How does a binder grip a surface where charged and oily groups sit side by side? On this DUF2513 domain-containing protein from Bacillaceae, the site combines acidic side chains, hydrophobic ones and a strand edge offering backbone hydrogen bonds. Our binder is a nanobody. All structures and binding effects here are model predictions, and experiments might tell a different story.

The target: MSMERDMELIRDLLIEFKGYQAGSSVTADDEKEDYHIYLLLEAGLIEAEIRNYMGGSRSFDNLHITTAGHDFIDAAKNETVWKKTKDVLKQKGVEISGVPIGVLKELLKTKMKEYIGLQ

The starting nanobody: QVQLQESGGGLVQAGGSLRLSCAASGSDRRPNVMGWYRQAPGKQRELVAHSTNGDTITYADSVKGRFTISRDNAKNTVYLQMNSLKPEDTAVYYCNARVPVRGGLAVDYWGQGTQVTVSS

Backbone model:
């Protein structure tokens, strides 16, 4: 079994977290959701403290979106920017989930600049 | 924003009883899980008991038969009746409410804690 990245889930999680009060504690009810929150933490898009409970469950405590996370969300939540980003990748035969997060961040930045009329 | 208010902690002799209460306010949604955790100095926070909307109740093995959790859904309040208390039950007891925000994801709210001290 491989743990594959789901970039639509990463986008959806960040958008969801933007609506939370900073410092919230978050728990996912399945392994895929939990894994993607951990990926956000590893990528530096959020910060949180992992709290392990006896019995094996965990939560992500004191959750904050980082500056890098906000920049990612601001580009990715724009439906036009997100679609254009996916379209460019699709035209090159690349699945969005197969793109390193750093590369995806740069592509999103580029598409946001085009969207607002900058070069 | 959910706020949790615990009450009922204190000092009691071994073999005694205490009843903890926790009221949730500040949300239109009913928590789907409410419960109690405890943390002794230098230890990880551990589940004591929780109750789901589906009436599933779970107790830690160390408290089974001695503690009883109950909910009043109309008041968004959870209770923990603690009988036959032992010095090992000494800890800060935290109320927890888990509020679903979308499928697969929930936010946990915590109270400030109430101290329970059981003297021998």
């Amino acid at each position: 079994m491989s743990m594959e990245r789901d970039m639509e889930l990463i986008r959806d999680l960040l958008i969801e977290f933007k609506g939370y009060q900073a410092g919230s504690s978050v728990t996912a009810d399945d392994e895929k959701e939990d894994y993607h929150i951990y990926l956000l933490l590893e990528a530096g898009l959020i910060e949180a403290e992992i709290r392990n409970y006896m019995g094996g469950s965990r939560s992500f405590d004191n959750l904050h979106i980082t500056t890098a996370g906000h920049d990612f969300i601001d580009a990715a939540k724009n439906e036009t920017v997100w679609k254009k980003t996916k379209d460019v990748l699709k035209q090159k035969g690349v699945e969005i989930s197969g793109v390193p997060i750093g590369v995806l961040k740069e592509l999103l930045k580029t598409k946001m600049k085009e969207y607002i009329g900058l070069q | 924003q959910v706020q949790l208010q615990e009450s009922g902690g204190g000092l009691v002799q071994a073999g005694g009883s205490l009843r903890l209460s926790c009221a949730a306010s500040g949300s239109d949604r009913r928590p789907n899980v409410m419960g109690w955790y405890r943390q002794a100095p230098g230890k990880q926070r551990e589940l004591v008991a929780h109750s789901t909307n589906g009436d599933t109740i779970t107790y830690a093995d160390s408290v089974k038969g001695r503690f009883t959790i109950s909910r009043d859904n109309a008041k968004n309040t959870v209770y923990l009746q603690m009988n036959s208390l032992k010095p090992e039950d000494t800890a800060v007891y935290y109320c927890n409410a888990r509020v679903p925000v979308r499928g697969g994801l929930a936010v946990d709210y915590w109270g400030q804690g109430t101290q329970v001290t059981v003297s021998s």

Numbering runs sequentially along each chain, without an antibody scheme. The binder's CDR3 loop pairs backbone to backbone with target Ser25, Thr27 and Asp29, while its Arg102 forms a salt bridge with target Glu33. Framework residues lean against target Tyr53 and Met54. Each candidate makes one binder replacement in the best design so far and is compared with that design.

## Val107→Leu

We begin in CDR3, where Val107 rests against target Tyr20. Changing it to leucine is predicted to improve binding, so we keep it. Leu107 still meets Tyr20, while binder Leu105 loses touch with target Val26. The longer side chain may fit the ring better, though the contacts alone don't show why.

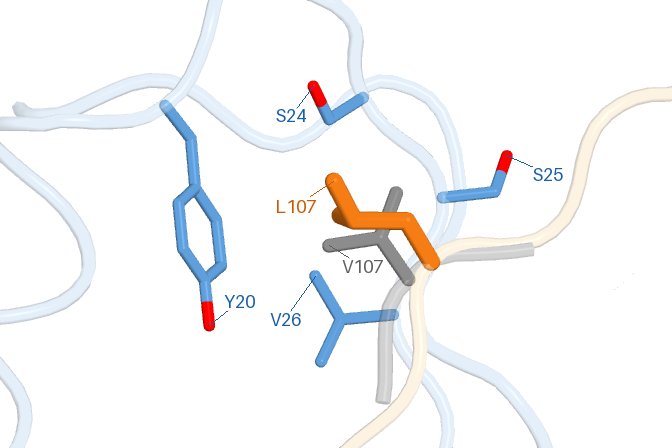
Val107→Leu beside target Tyr20 and Val26, with the old side chain gray, the new one orange and target residues blue. Only one of the repeated predictions is pictured each time, with dashes for its possible hydrogen bonds; the discussion ignores those that don't recur across predictions.

## Ala106→Ser

Next door, Ala106 shares a backbone hydrogen bond with target Thr27. With serine, predicted binding is essentially unchanged, and alanine stays. The bond persists, probably because it needs nothing from the side chain.

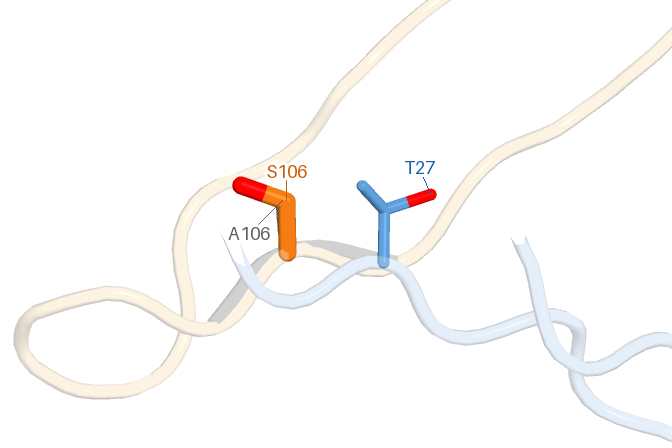
Ala106→Ser beside target Thr27.

## Leu107→Phe

Now Leu107, lying against target Tyr20, becomes aromatic. The predicted effect is strongly negative. The complex has no reliable arrangement to inspect; perhaps this version of the loop cannot accommodate the ring.

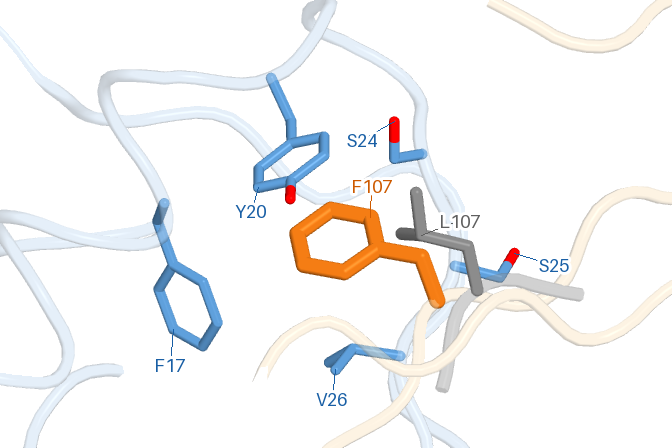
Leu107→Phe near target Phe17, Tyr20 and Val26.

## Val101→Asn

Val101, also in CDR3, touches target Tyr20 too. Asparagine is predicted to impair binding severely. Yet it keeps that contact and adds a hydrogen bond to Tyr20. That bond may not repay the cost of stripping water from an amide.

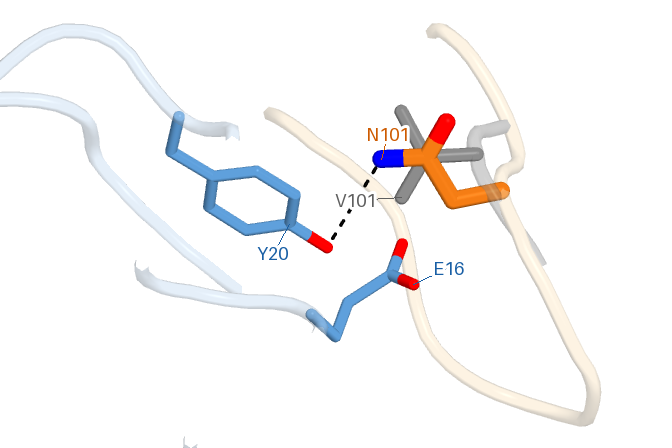
Val101→Asn near target Glu16 and Tyr20.

## Leu105→Ile

Leu105 sits against target Ala28, and this candidate substitutes its isomer. The predicted effect is large and negative, with no dependable placement of the binder. Isoleucine branches closer to the backbone, which may disturb the loop's fit.

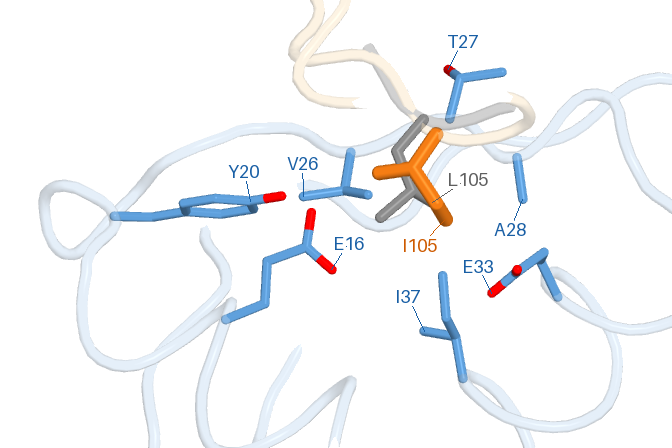
Leu105→Ile near target Val26, Ala28 and Glu33.

## Gly103→Leu

Gly103, in the middle of CDR3, only grazes target Glu33. Leucine here is predicted to improve binding and joins the best design so far.

The new side chain lies along a target helix, against Asp12, Leu13 and Glu16. Binder Arg102 trades its Glu33 salt bridge for one with Glu16, plus a hydrogen bond involving backbone, and binder Leu105 reaches target Phe17. Leucine seems to cover unused surface and reseat its neighbours.

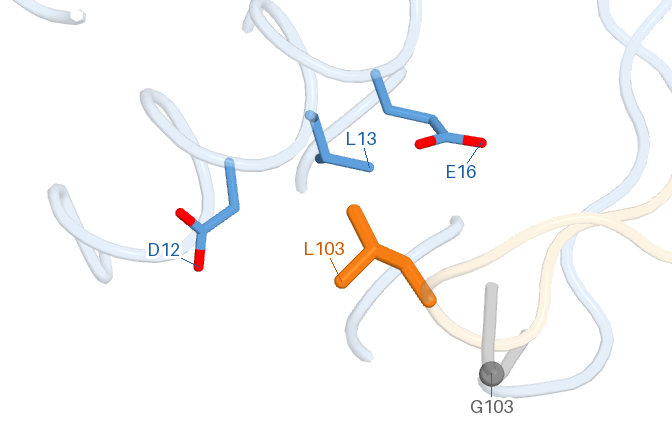
Gly103→Leu beside target Asp12, Leu13 and Glu16, with the old binder overlaid on the new pose.

## Arg98→Pro

Near the start of CDR3, Arg98 makes only glancing contact with target Thr27. Proline is predicted to impair binding heavily, and the docking becomes uncertain. Its ring restricts the backbone and removes an amide hydrogen, so the loop may lose its shape.

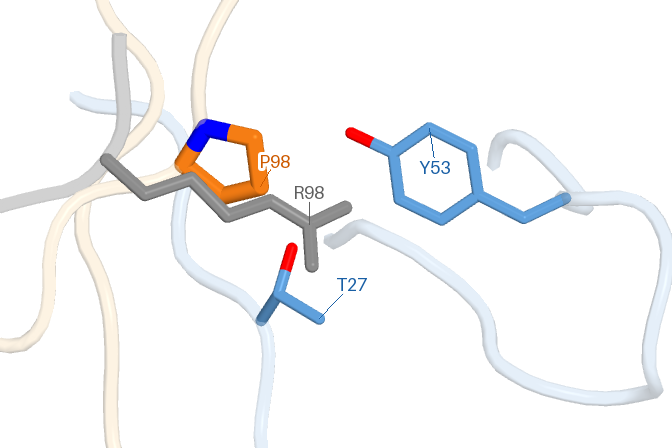
Arg98→Pro near target Thr27 and Tyr53.

## Leu105→Val

Leu105 now nestles among target Leu13, Phe17, Val26, Ala28 and Glu33. When it shrinks to valine, the predicted effect is sharply negative. Only the Glu33 contact survives, and binder Leu103 leaves target Asp12 and Leu13. Valine probably cannot reach far enough into this largely hydrophobic pocket.

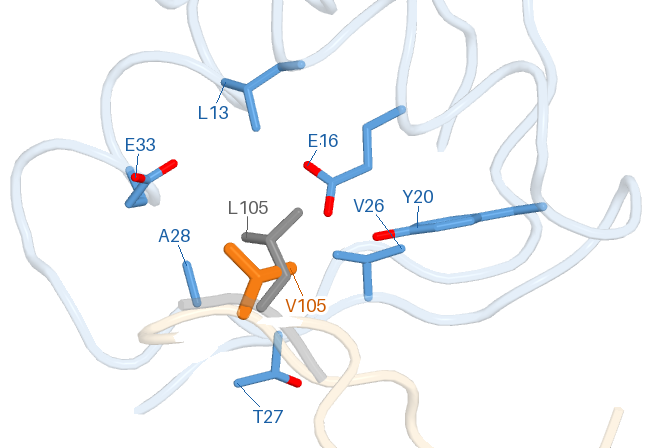
Leu105→Val near target Leu13, Val26, Ala28 and Glu33.

## Asp108→Tyr

Toward the end of CDR3, Asp108 touches target Ser25, pairs with its backbone and hydrogen-bonds to target Thr27. Tyrosine is predicted to impair binding.

The backbone pairing holds, the ring meets target Thr27 and Ser59, and binder Arg98 gains a salt bridge with target Asp29. But the Thr27 hydrogen bond goes, and binder Leu103 loses Asp12 and Leu13 on the helix. The bulky ring may shift the whole loop.

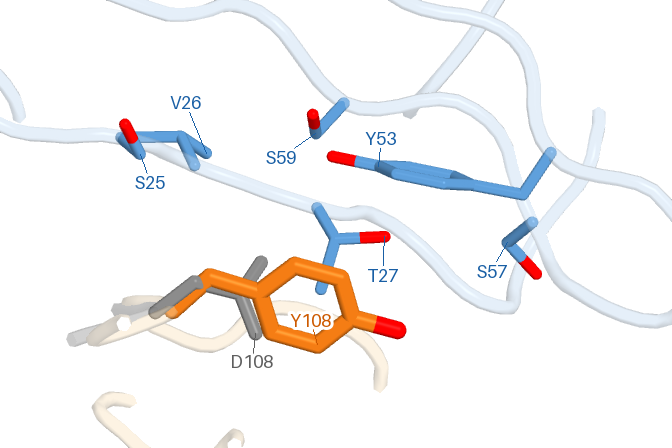
Asp108→Tyr near target Ser25, Thr27 and Ser59.

## Leu105→Ile, with Leu103 present

We return to isoleucine, now that Leu105 occupies the pocket around target Leu13, Phe17 and Val26. The predicted effect is negative. Ile105 retains only target Ala28, and binder Leu103 slips off Asp12 and Leu13. Since the isomers are equal in size, shape is the likely cause.

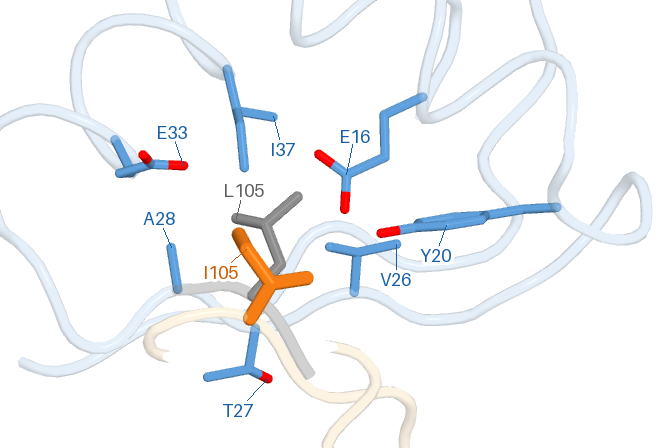
Leu105→Ile near target Val26, Ala28 and Ile37.

## Leu105→Phe

What about a ring in place of Leu105, between target Leu13, Phe17 and Ala28? Phenylalanine is predicted to impair binding greatly. It touches more of the target, adding Glu16, Tyr20 and Ile37, but binder Val101 loses Tyr20 and binder Leu103 loses Asp12. The ring may crowd its neighbours out of position.

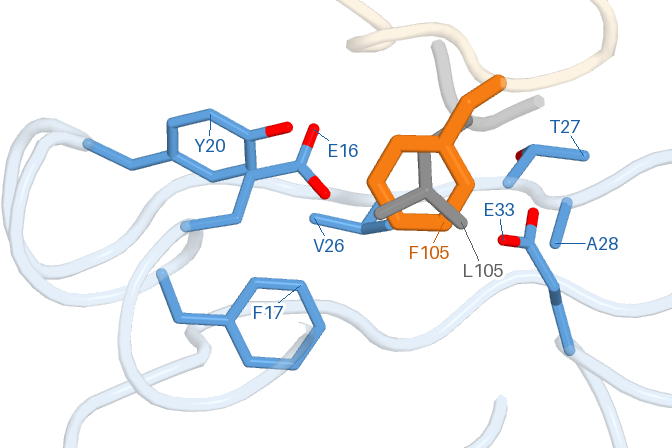
Leu105→Phe near target Glu16, Phe17 and Tyr20.

## Leu105→His

This candidate exchanges Leu105 for histidine in the same pocket by target Phe17 and Val26. The predicted effect is strongly negative, and no trustworthy binding geometry emerges. A flat, polar ring plausibly suits neither the pocket's shape nor its oily lining.

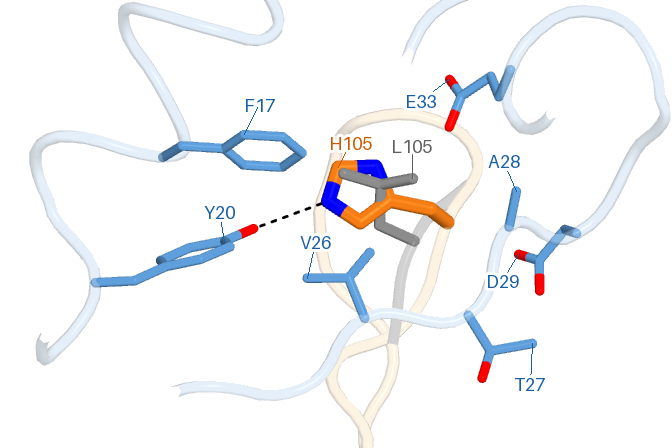
Leu105→His near target Phe17, Val26 and Glu33.

## Leu103→Ala

Leu103 covers target Asp12, Leu13 and Glu16. Trimming it to alanine is predicted to impair binding. Ala103 merely brushes target Glu33, binder Arg102 switches from Glu16 back to Glu33, and binder Leu105 loses Leu13. This resembles the glycine arrangement, suggesting that a methyl group is too short to hold the helix.

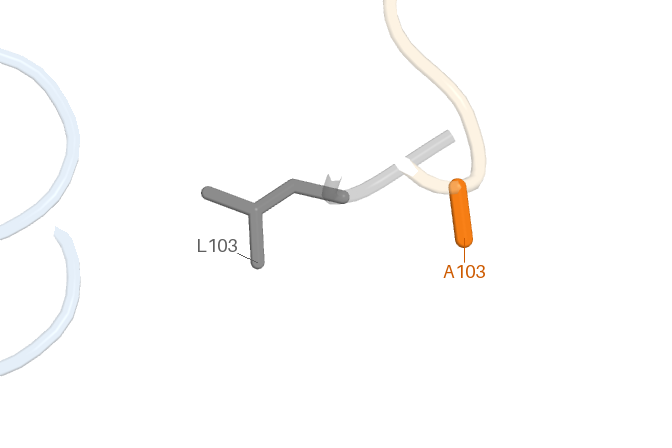
Leu103→Ala, with the old binder overlaid on the new pose and no target residue close enough to draw.

## Asp108→Leu

Back at Asp108, with its backbone bond to target Ser25 and hydrogen bond to target Thr27, we try leucine. The predicted effect is positive, and this becomes the best design so far.

Leu108 keeps the backbone bond and rests against Thr27. Binder Gln1 hydrogen-bonds to target Gln21 and binder Arg98 bridges to target Asp29, while binder Val101 leaves Tyr20. Tyrosine also produced that salt bridge, so it cannot be the whole explanation. Leucine may cover Thr27 without pulling Leu103 off the helix.

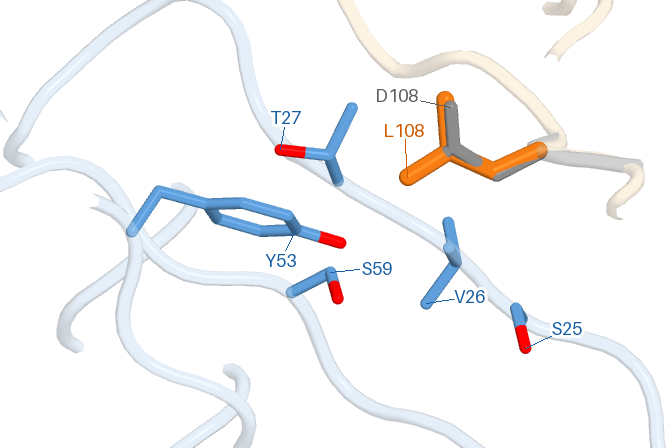
Asp108→Leu near target Ser25 and Thr27.

## Leu107→Phe, with Leu103 and Leu108 present

Leu107 now touches target Tyr20 and Val26, and we revisit phenylalanine. Predicted binding stays about level, so leucine remains. The ring adds target Ser24, and the framework gains contacts around target Met54, but the Arg98 salt bridge and Leu108's contact with Thr27 disappear. Gains and losses may cancel. Evidently a replacement's predicted effect can depend on the rest of the loop.

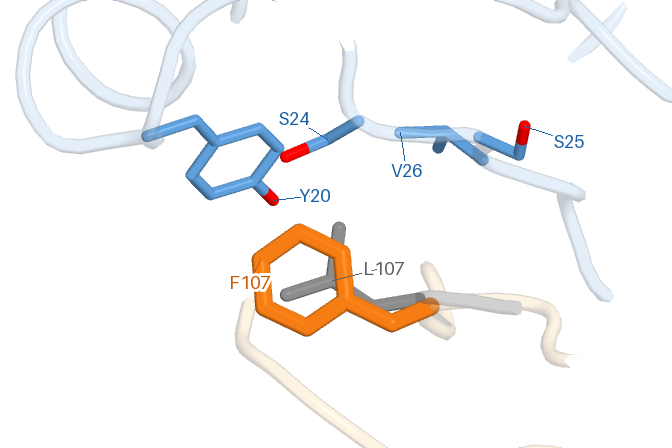
Leu107→Phe beside target Tyr20, Ser24 and Val26.

## Ala106→Asn

Ala106 still meets target Thr27 through its backbone. With asparagine the predicted effect is neutral, and we keep alanine. Asn106 preserves the backbone bond, touches Thr27 and hydrogen-bonds to target Asp29. That extra bond may simply replace one with water.

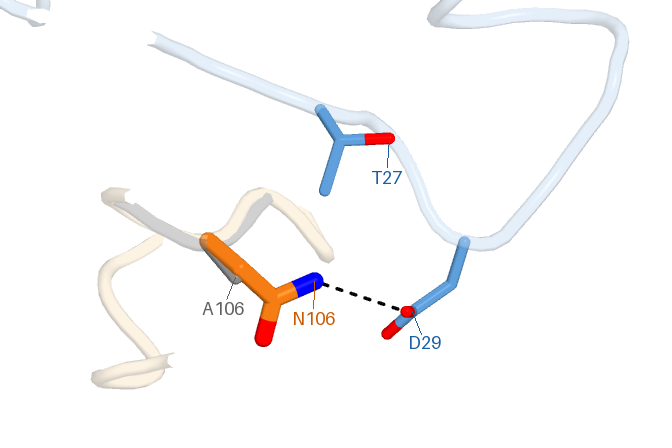
Ala106→Asn beside target Thr27 and Asp29.

## Leu103→Asn

Here Leu103, against target Asp12, Leu13 and Glu16, gives way to a polar residue of similar size. Asparagine is predicted to impair binding severely. It finds no lasting partner, and framework Arg45 and Glu46 lose their contacts around target Tyr53 and Met54. Alongside glycine and alanine, this suggests that the position needs both reach and hydrophobicity.

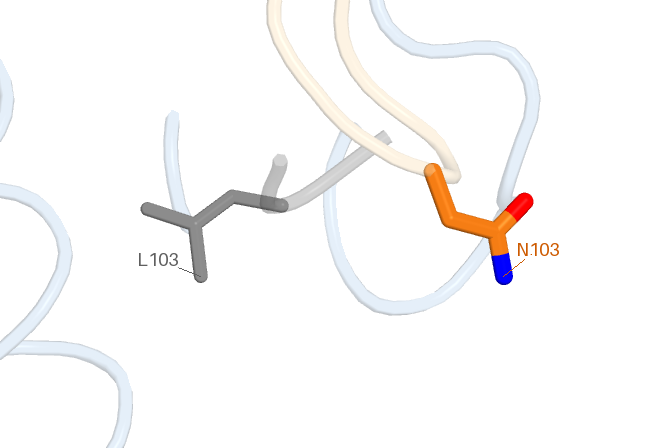
Leu103→Asn, with the old binder overlaid on the new pose and no target residue near enough to draw.

## What this target wants

The best design overall carries Gly103→Leu, Val107→Leu and Asp108→Leu. It is predicted to bind far better than the start, with a confidently modelled interface.

Its sequence: QVQLQESGGGLVQAGGSLRLSCAASGSDRRPNVMGWYRQAPGKQRELVAHSTNGDTITYADSVKGRFTISRDNAKNTVYLQMNSLKPEDTAVYYCNARVPVRLGLALLYWGQGTQVTVSS

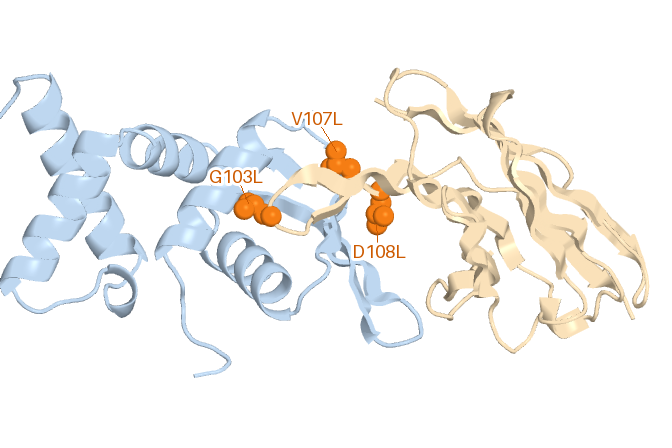
The final complex, with the target pale blue, the binder pale orange and the side chains that differ from the start as orange spheres.

The predictions favor leucine side chains arranged along a CDR3 whose backbone pairs with target Ser25, Thr27 and Asp29. Binder position 105 prefers leucine over everything tried, in the pocket by target Leu13, Phe17 and Val26. Position 103 wants hydrophobic reach toward the helix at Asp12, Leu13 and Glu16. Leucine also suits 107, against target Tyr20 and Val26, and 108, against Thr27. Position 106 contributes backbone and tolerates serine or asparagine. Around this core, binder Arg98 and Arg102 pair with target Asp29 and Glu16, and the framework holds target Tyr53 and Met54.

The predictions disfavor early branching or rings at 105, small or polar residues at 103, asparagine at 101, proline at 98 and tyrosine at 108. Phenylalanine at 107 is at best neutral. Above all, they favor side chains that fit without dislodging their neighbours, even over those that make more contacts.